User: The target is halocyanin, a blue copper protein from Halobacteria, and the binder is a nanobody. Where do they meet?

Target sequence: MVTDGDQYYFDPIGLFVEPGTTATWVNVSGAHSTVAYAESNDQAETTRIPSDAEPWSSEVLSEADATFEHTLETTGTYDYFCGPHKSLGMIGRLVVGEPGGPATEGQPPDGELPDSQTIVDQGAVSYGDFAG

Starting nanobody: QVQLQESGGGLVQAGGSLRLSCAVSGSSLSRLEVGWYRQAPGKQREFVASILTDGTTYYRDSVKGRFTISRDNAKNTVYLQMNSLKPEDTAVYYCNALDPSLYKYGRGPDYWGQGTQVTVSS

Predicted structure:
């Protein structure tokens, strides 16, 4: 999770993992959080994780190298955002095993993400490659 | 051109209180997300608090319960109420503003004030 000048982003913006993987968000610079697009998270406005997946919502991480971890069991596509910077389009995507669930239809309300199949095919999509 | 001017800093004894102000010009505050950051000598600038356009607030853990960010859209001003001040709160405090309508892919203009010094003596 990165603040670089006037840029606020997750890198990679898209990541493929196998079911059972523990994803780790690392705060590189600035103050950021990672919050799933899940109805249990008040800020989310929509659900963009698999229906039987465990949602997550981190505290704001404000120290360099601070981390948040979440283990991903349920197969499918998981969209997430930074709470403080959601309205700026600071969003990301995980694909666990294969694409699936509500996130495979349309785009999040806060911006565009790499296609789920592209993430599977490439393993990861960097922010720089996707945003240009 | 959005411009930010901080005020309200000063010298205060530990346990005391200060209220910082961030006056916004060149845009309506109602369209902006505003935050406070601080920087002590020899250290990196660090997040303190932010307030979003919908009134949602975020705080650094070490200031939760002691600091309150608020805004007055009619006065185009954001405040940081700092209570129970500690020597480790000593820093230059900067106001920061973001206009979400100018952002795409997390990229957009980022506005900063000149800073106001806060010194907390033991």
């Amino acid at each position: 999770m990165v603040t670089d000048g006037d840029q606020y982003y997750f890198d990679p913006i898209g990541l493929f993992v196998e079911p059972g993987t523990t994803a780790t968000w690392v705060n590189v610079s600035g103050a950021h959080s990672t919050v799933a697009y899940a109805e249990s998270n008040d800020q989310a406005e929509t659900t963009r994780i698999p229906s039987d997946a465990e949602p997550w919502s981190s505290e704001v991480l404000s120290e360099a190298d601070a981390t948040f971890e979440h283990t991903l069991e349920t197969t499918g596509t998981y969209d997430y955002f930074c709470g403080p910077h959601k309205s700026l389009g600071m969003i990301g995507r995980l694909v666990v095993g294969e694409p699936g669930g509500p996130a495979t239809e349309g785009q999040p309300p806060d911006g565009e993400l790499p296609d789920s199949q592209t993430i599977v095919d490439q393993g990861a999509v960097s922010y720089g490659d996707f945003a240009g | 051109q959005v411009q930010l001017q901080e005020s309200g800093g000063g010298l205060v004894q530990a346990g005391g209180s200060l209220r910082l102000s961030c006056a916004v010009s060149g845009s309506s505050l109602s369209r902006l997300e505003v935050g406070w950051y601080r920087q002590a000598p020899g250290k990196q600038r660090e997040f303190v608090a932010s307030i979003l356009t919908d009134g949602t607030t975020y705080y650094r853990d070490s200031v939760k319960g002691r600091f309150t960010i608020s805004r007055d859209n009619a006065k185009n001003t954001v405040y940081l109420q700092m209570n129970s001040l500690k020597p480790e709160d000593t820093a230059v405090y900067y106001c920061n503003a973001l206009d979400p309508s100018l952002y795409k892919y997390g990229r957009g203009p980022d506005y900063w004030g000149q800073g106001t010094q806060v010194t907390v003596s033991s």

Expert: The site spans the target's Asp6 to Tyr8, Gly83 to Leu88, and a patch around Val60, with Gln43 and Tyr127 also involved. Numbering is sequential along each chain, with no antibody scheme. Every structure and binding outcome here comes from computation rather than experiment.

User: The binder's Asp110, in CDR3, packs against target Asp6 and hydrogen-bonds to Tyr8. What does D110W do?

Expert: The mutant ranks far worse than the start, with no reliable pose. Tryptophan probably cannot fit where the small carboxylate accepts that bond.

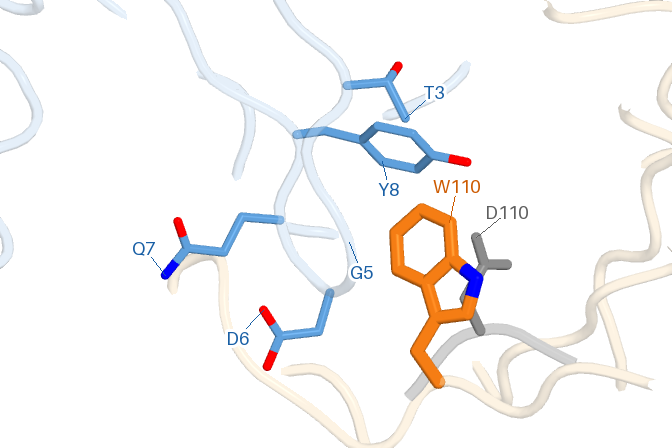
D110W near target Asp6 and Tyr8, with the old side chain gray, the new one orange and target residues blue. These views use one predicted model apiece and draw its polar contacts as dashes; the discussion ignores those that don't recur across predictions.

User: What about L52E+Y103F+G106S? Leu52 in CDR2 grazes target Pro84. In CDR3, Tyr103 rests on target Tyr8 and Leu88, and Gly106 bonds to their backbones.

Expert: It ranks far lower, and its placement is uncertain. Serine may distort a turn that needs glycine, but no mutation is isolated.

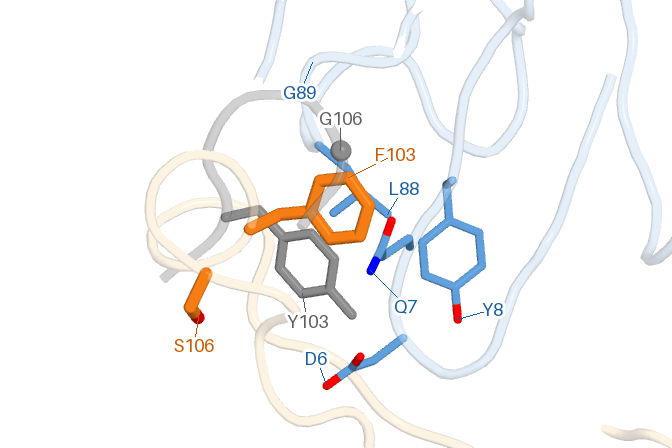
G106S and Y103F, laid onto the earlier pose, near target Tyr8 and Leu88.

User: Tyr58 in CDR2 lies against target Val60, Gly83 and Pro84, hydrogen-bonding to Gln43 and the Gly83 backbone. How does Y58Q fare?

Expert: Far worse, without a dependable pose. Glutamine can hydrogen-bond, so the missing aromatic surface is the likelier cause.

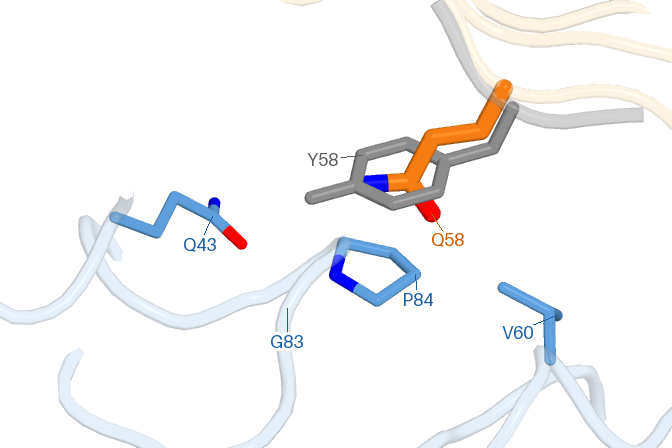
Y58Q near target Gln43, Val60, Gly83 and Pro84.

User: And R107H? This CDR3 arginine contacts target Gln7, Tyr127 and Ala131, hydrogen-bonding to Tyr127 and the backbones of Ala131 and Gly132.

Expert: The modelled interaction gets weaker. His107 only packs against target Asp6 and Gln7, apparently too short for arginine's bonds. The binder's Lys64 also loses its salt bridge to target Glu59.

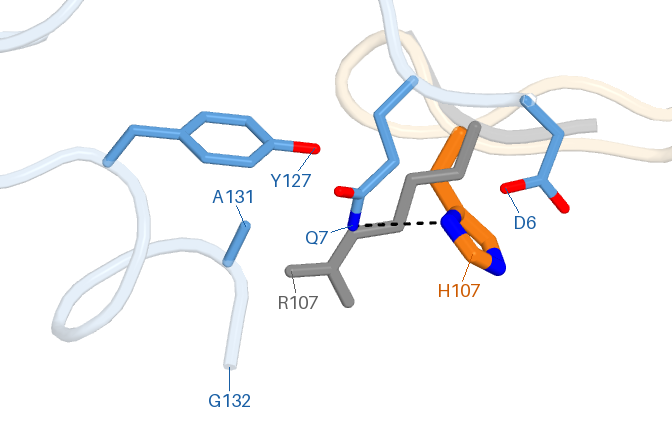
R107H near target Asp6, Gln7, Tyr127 and Ala131.

User: Glu33 in CDR1 hydrogen-bonds to target Ser87. What happens with E33I?

Expert: It ranks better and becomes the best design so far. Ile33 meets target Leu88, and binder Leu52 settles against Pro84. A hydrophobic side chain seems to suit Leu88's surroundings, outweighing lost polar contacts, including the Lys64 salt bridge.

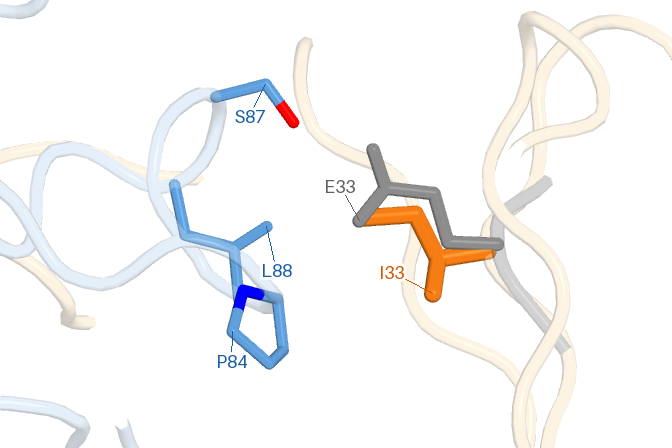
E33I near target Pro84, Ser87 and Leu88.

User: Building on that, L52E+Y105K+G108N? Leu52 touches target Pro84. In CDR3, Tyr105 bonds to target Glu112 and Tyr127 and packs against Phe130 and Ala131, while Gly108 pairs with the Asp6 backbone.

Expert: This ranks higher, so all three mutations carry forward. Glu52 keeps Pro84 and hydrogen-bonds to target Ser87 and the Lys86 and Ser87 backbones. Lys105 has no stable partner, Asn108 only brushes Asp6, and binder Gly106 loses its backbone bonds. Glu52 plausibly drives the gain, though it is not tested alone.

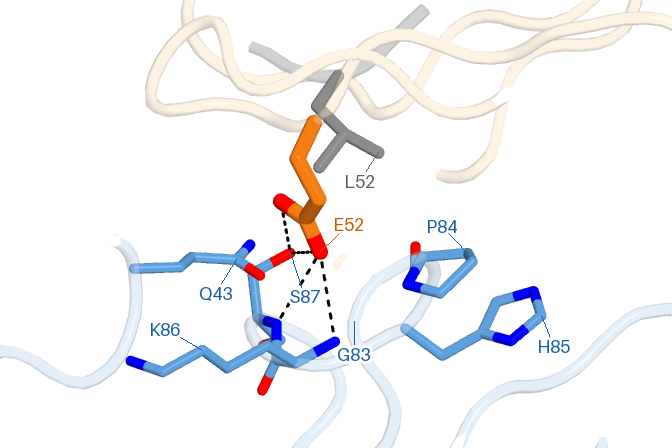
L52E near target Pro84, Lys86 and Ser87.

User: Next is T53K+Y58V+L98T. Thr53 in CDR2 skims target Ser87, Tyr58 covers Val60 and Pro84, and Leu98 in CDR3 leans on Tyr8.

Expert: It ranks far below the best design so far, with no trustworthy pose. Losing the ring at 58 could suffice, although the other mutations may contribute.

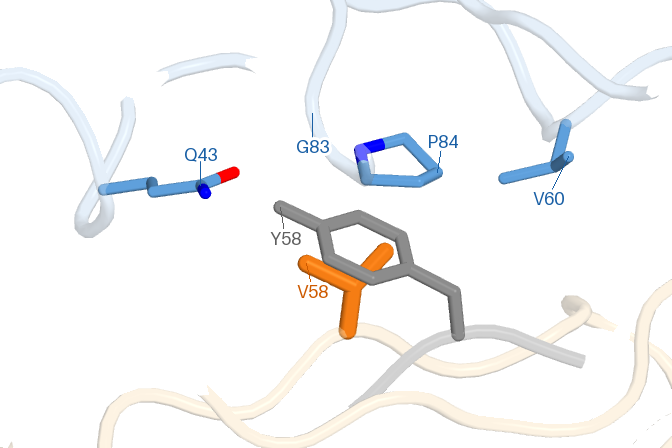
Y58V near target Gln43, Val60, Gly83 and Pro84.

User: Asn108 hardly reaches target Asp6. What about N108Y?

Expert: The modelled interaction gets much weaker. Tyr108 bonds to the backbones of target Asp6 and Leu88 and packs against Leu88, and binder Arg107 gains a salt bridge to Asp6. However, binder Tyr103 loses contacts with Gln7 and the Tyr8 backbone. The bulky ring may unsettle CDR3, but the contacts don't explain so large a drop.

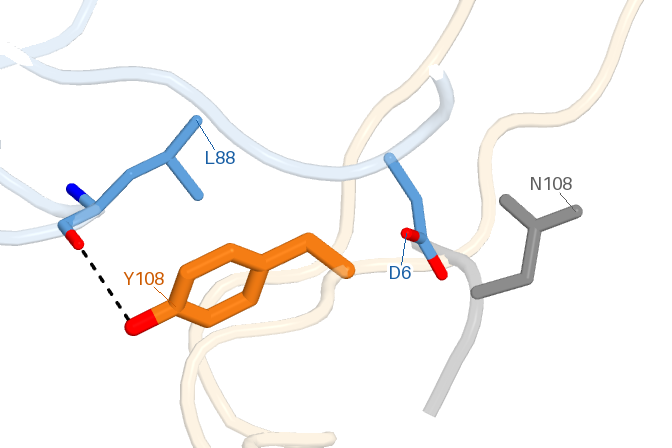
N108Y near target Asp6 and Leu88, with the old binder laid onto the new pose.

User: And Y58P, replacing the tyrosine that spans target Gln43, Val60, Gly83 and Pro84?

Expert: That ranks far worse. Pro58 retains only Pro84, and the binder's framework Phe47 leaves target Ser62. Proline presumably covers too little and may strain the backbone.

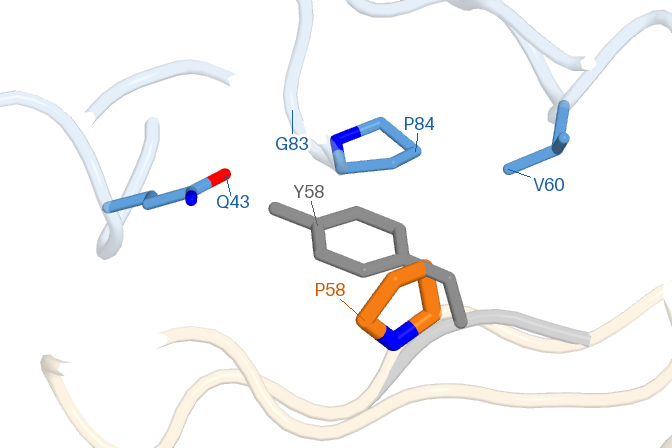
Y58P near target Gln43, Val60, Gly83 and Pro84.

User: How about T53H+Y58M+Y59W, all in CDR2? Tyr58 has those same partners, while Thr53 and Tyr59 lightly touch target Ser87 and Val60, respectively.

Expert: The mutant ranks much lower. Met58 packs against Gln43, Gly83 and Pro84 but lacks Val60 and the hydrogen bonds. His53 stays marginal, and Trp59 finds no lasting contact. Methionine looks like a poor substitute for the ring, though the blame may be shared.

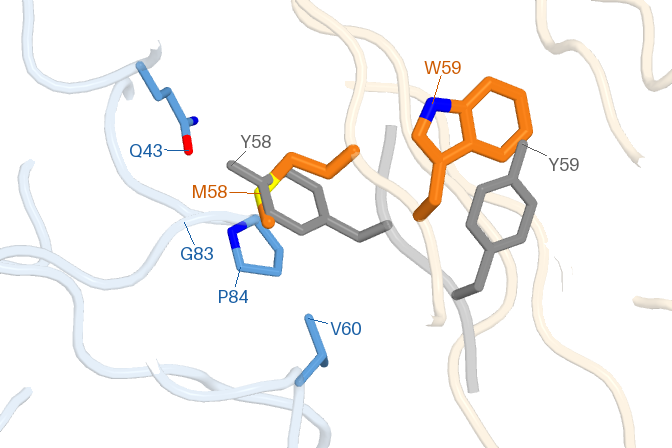
Y58M and Y59W near target Gln43, Val60, Gly83 and Pro84.

User: Pro100 in CDR3 sits against target Ser87 and Leu88. What does P100W give?

Expert: A far lower rank and no convincing pose. Proline probably both shapes the loop and fits a space too tight for tryptophan.

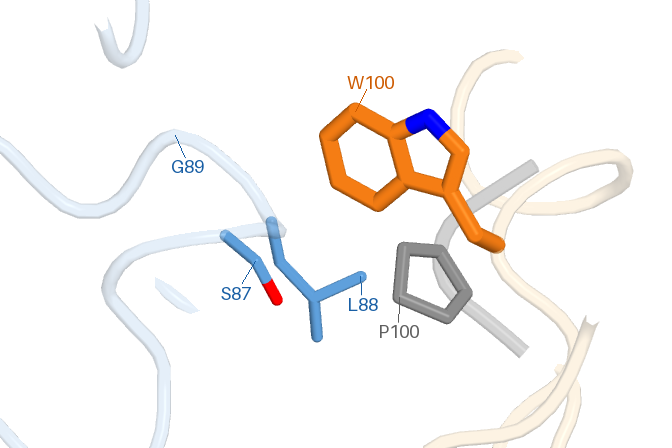
P100W near target Ser87, Leu88 and Gly89.

User: What if Asn108, at the edge of target Asp6, takes the mutation N108I?

Expert: It ranks worse. Ile108 reaches target Tyr8, and binder Gly106 gains backbone bonds, but binder Tyr103 leaves Gln7 and Pro109 leaves Asp6. As with tyrosine, a more hydrophobic residue here seems to disturb its neighbours.

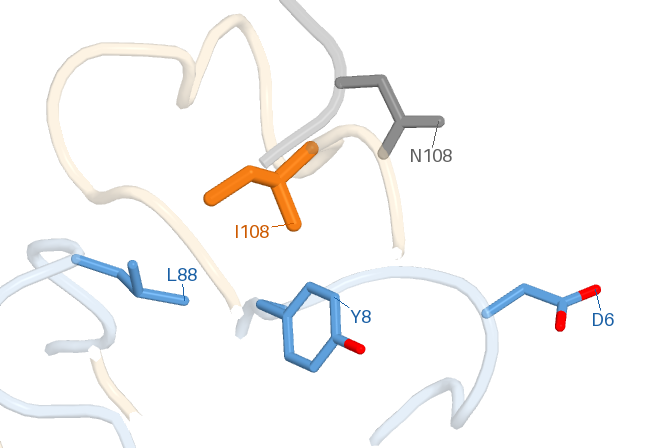
N108I near target Asp6, Tyr8 and Leu88.

User: Consider E52T+T56V+P109Q. Glu52 bonds to target Lys86 and Ser87, Thr56 in CDR2 touches Gln43, and Pro109 in CDR3 touches Asp6.

Expert: This ranks far worse, and no pose is credible. Threonine is probably too short for glutamate's bonds, but the mutations cannot be separated.

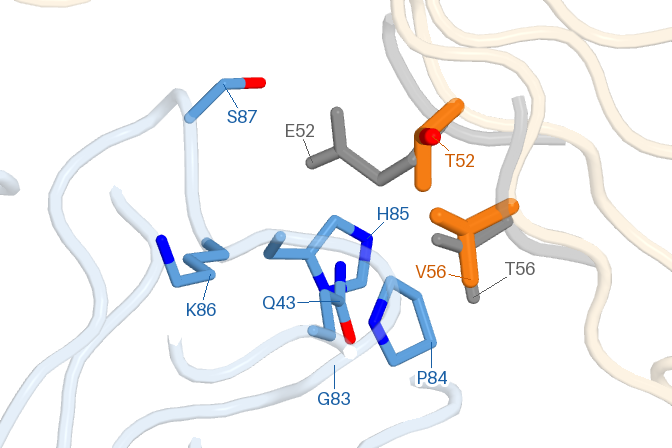
E52T and T56V near target Gln43, Lys86 and Ser87.

User: And T56N+L98W+P109K, where the old residues contact target Gln43, Tyr8 and Asp6, respectively?

Expert: It falls far lower in rank, with its position unresolved. Tryptophan might crowd Tyr8, or losing proline might loosen CDR3.

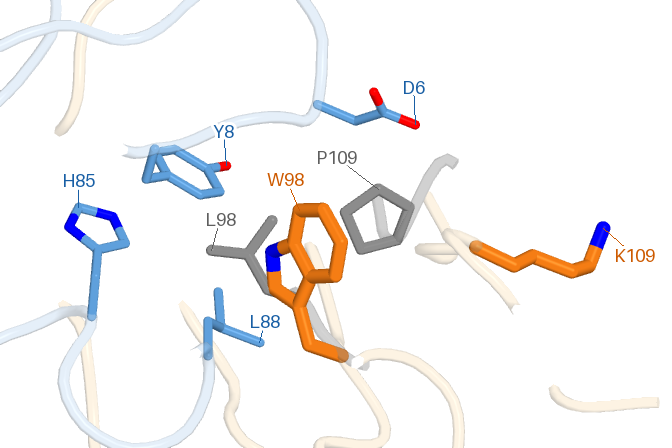
L98W and P109K near target Asp6, Tyr8 and Leu88.

User: What about Y58W+K104H+D110E? Tyr58 covers target Val60, Gly83 and Pro84, Lys104 in CDR3 grazes Ser87, and Asp110 hydrogen-bonds to Tyr8.

Expert: The modelled interaction gets stronger, and these mutations are kept. Trp58 preserves tyrosine's packing and hydrogen bonds while extending to target Ser33 and Val35. Glu110 keeps the Tyr8 bond and packs against Asp6 and Tyr8, whereas His104 has no consistent contact. The larger ring and longer acid may both help, but neither is isolated.

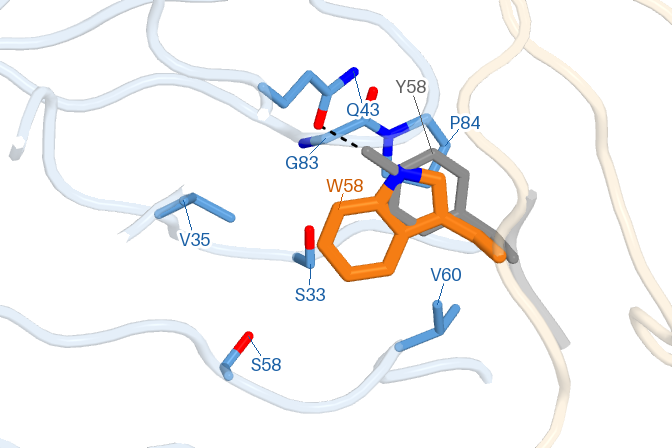
Y58W near target Ser33, Val35, Gln43, Val60, Gly83 and Pro84.

User: Which design is best overall?

Expert: That last mutant, E33I+L52E+Y58W+K104H+Y105K+G108N+D110E relative to the start. It ranks far better than the starting nanobody, with a confidently predicted interface.

Final sequence: QVQLQESGGGLVQAGGSLRLSCAVSGSSLSRLIVGWYRQAPGKQREFVASIETDGTTWYRDSVKGRFTISRDNAKNTVYLQMNSLKPEDTAVYYCNALDPSLYHKGRNPEYWGQGTQVTVSS

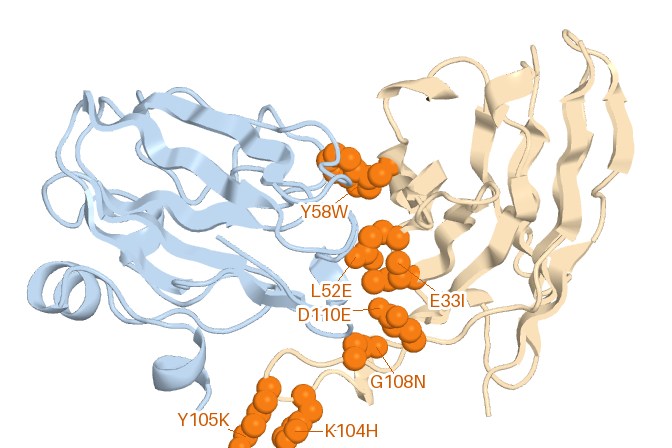
The final complex, with the target pale blue, the binder pale orange and side chains that differ from the start as orange spheres.

User: So what does this target want from a binder?

Expert: The predictions favor a large aromatic that can hydrogen-bond at binder position 58, over target Val60, Gly83 and Pro84. They favor glutamate at 52 for target Lys86 and Ser87, and an acid at 110 for Tyr8. The binder's Ile33, Leu98, Pro100 and Tyr103 supply hydrophobic packing around target Leu88, and Gly106 pairs with the Tyr8 backbone. In the framework, Phe47 covers target Ala31 and Val60, and Arg60 forms a salt bridge with Glu63.

They disfavor non-aromatic residues at 58, tryptophan at 100 or 110, and tyrosine or isoleucine in place of Asn108. Histidine at 107 also ranks lower, although Arg107's early contacts are absent from the final interface.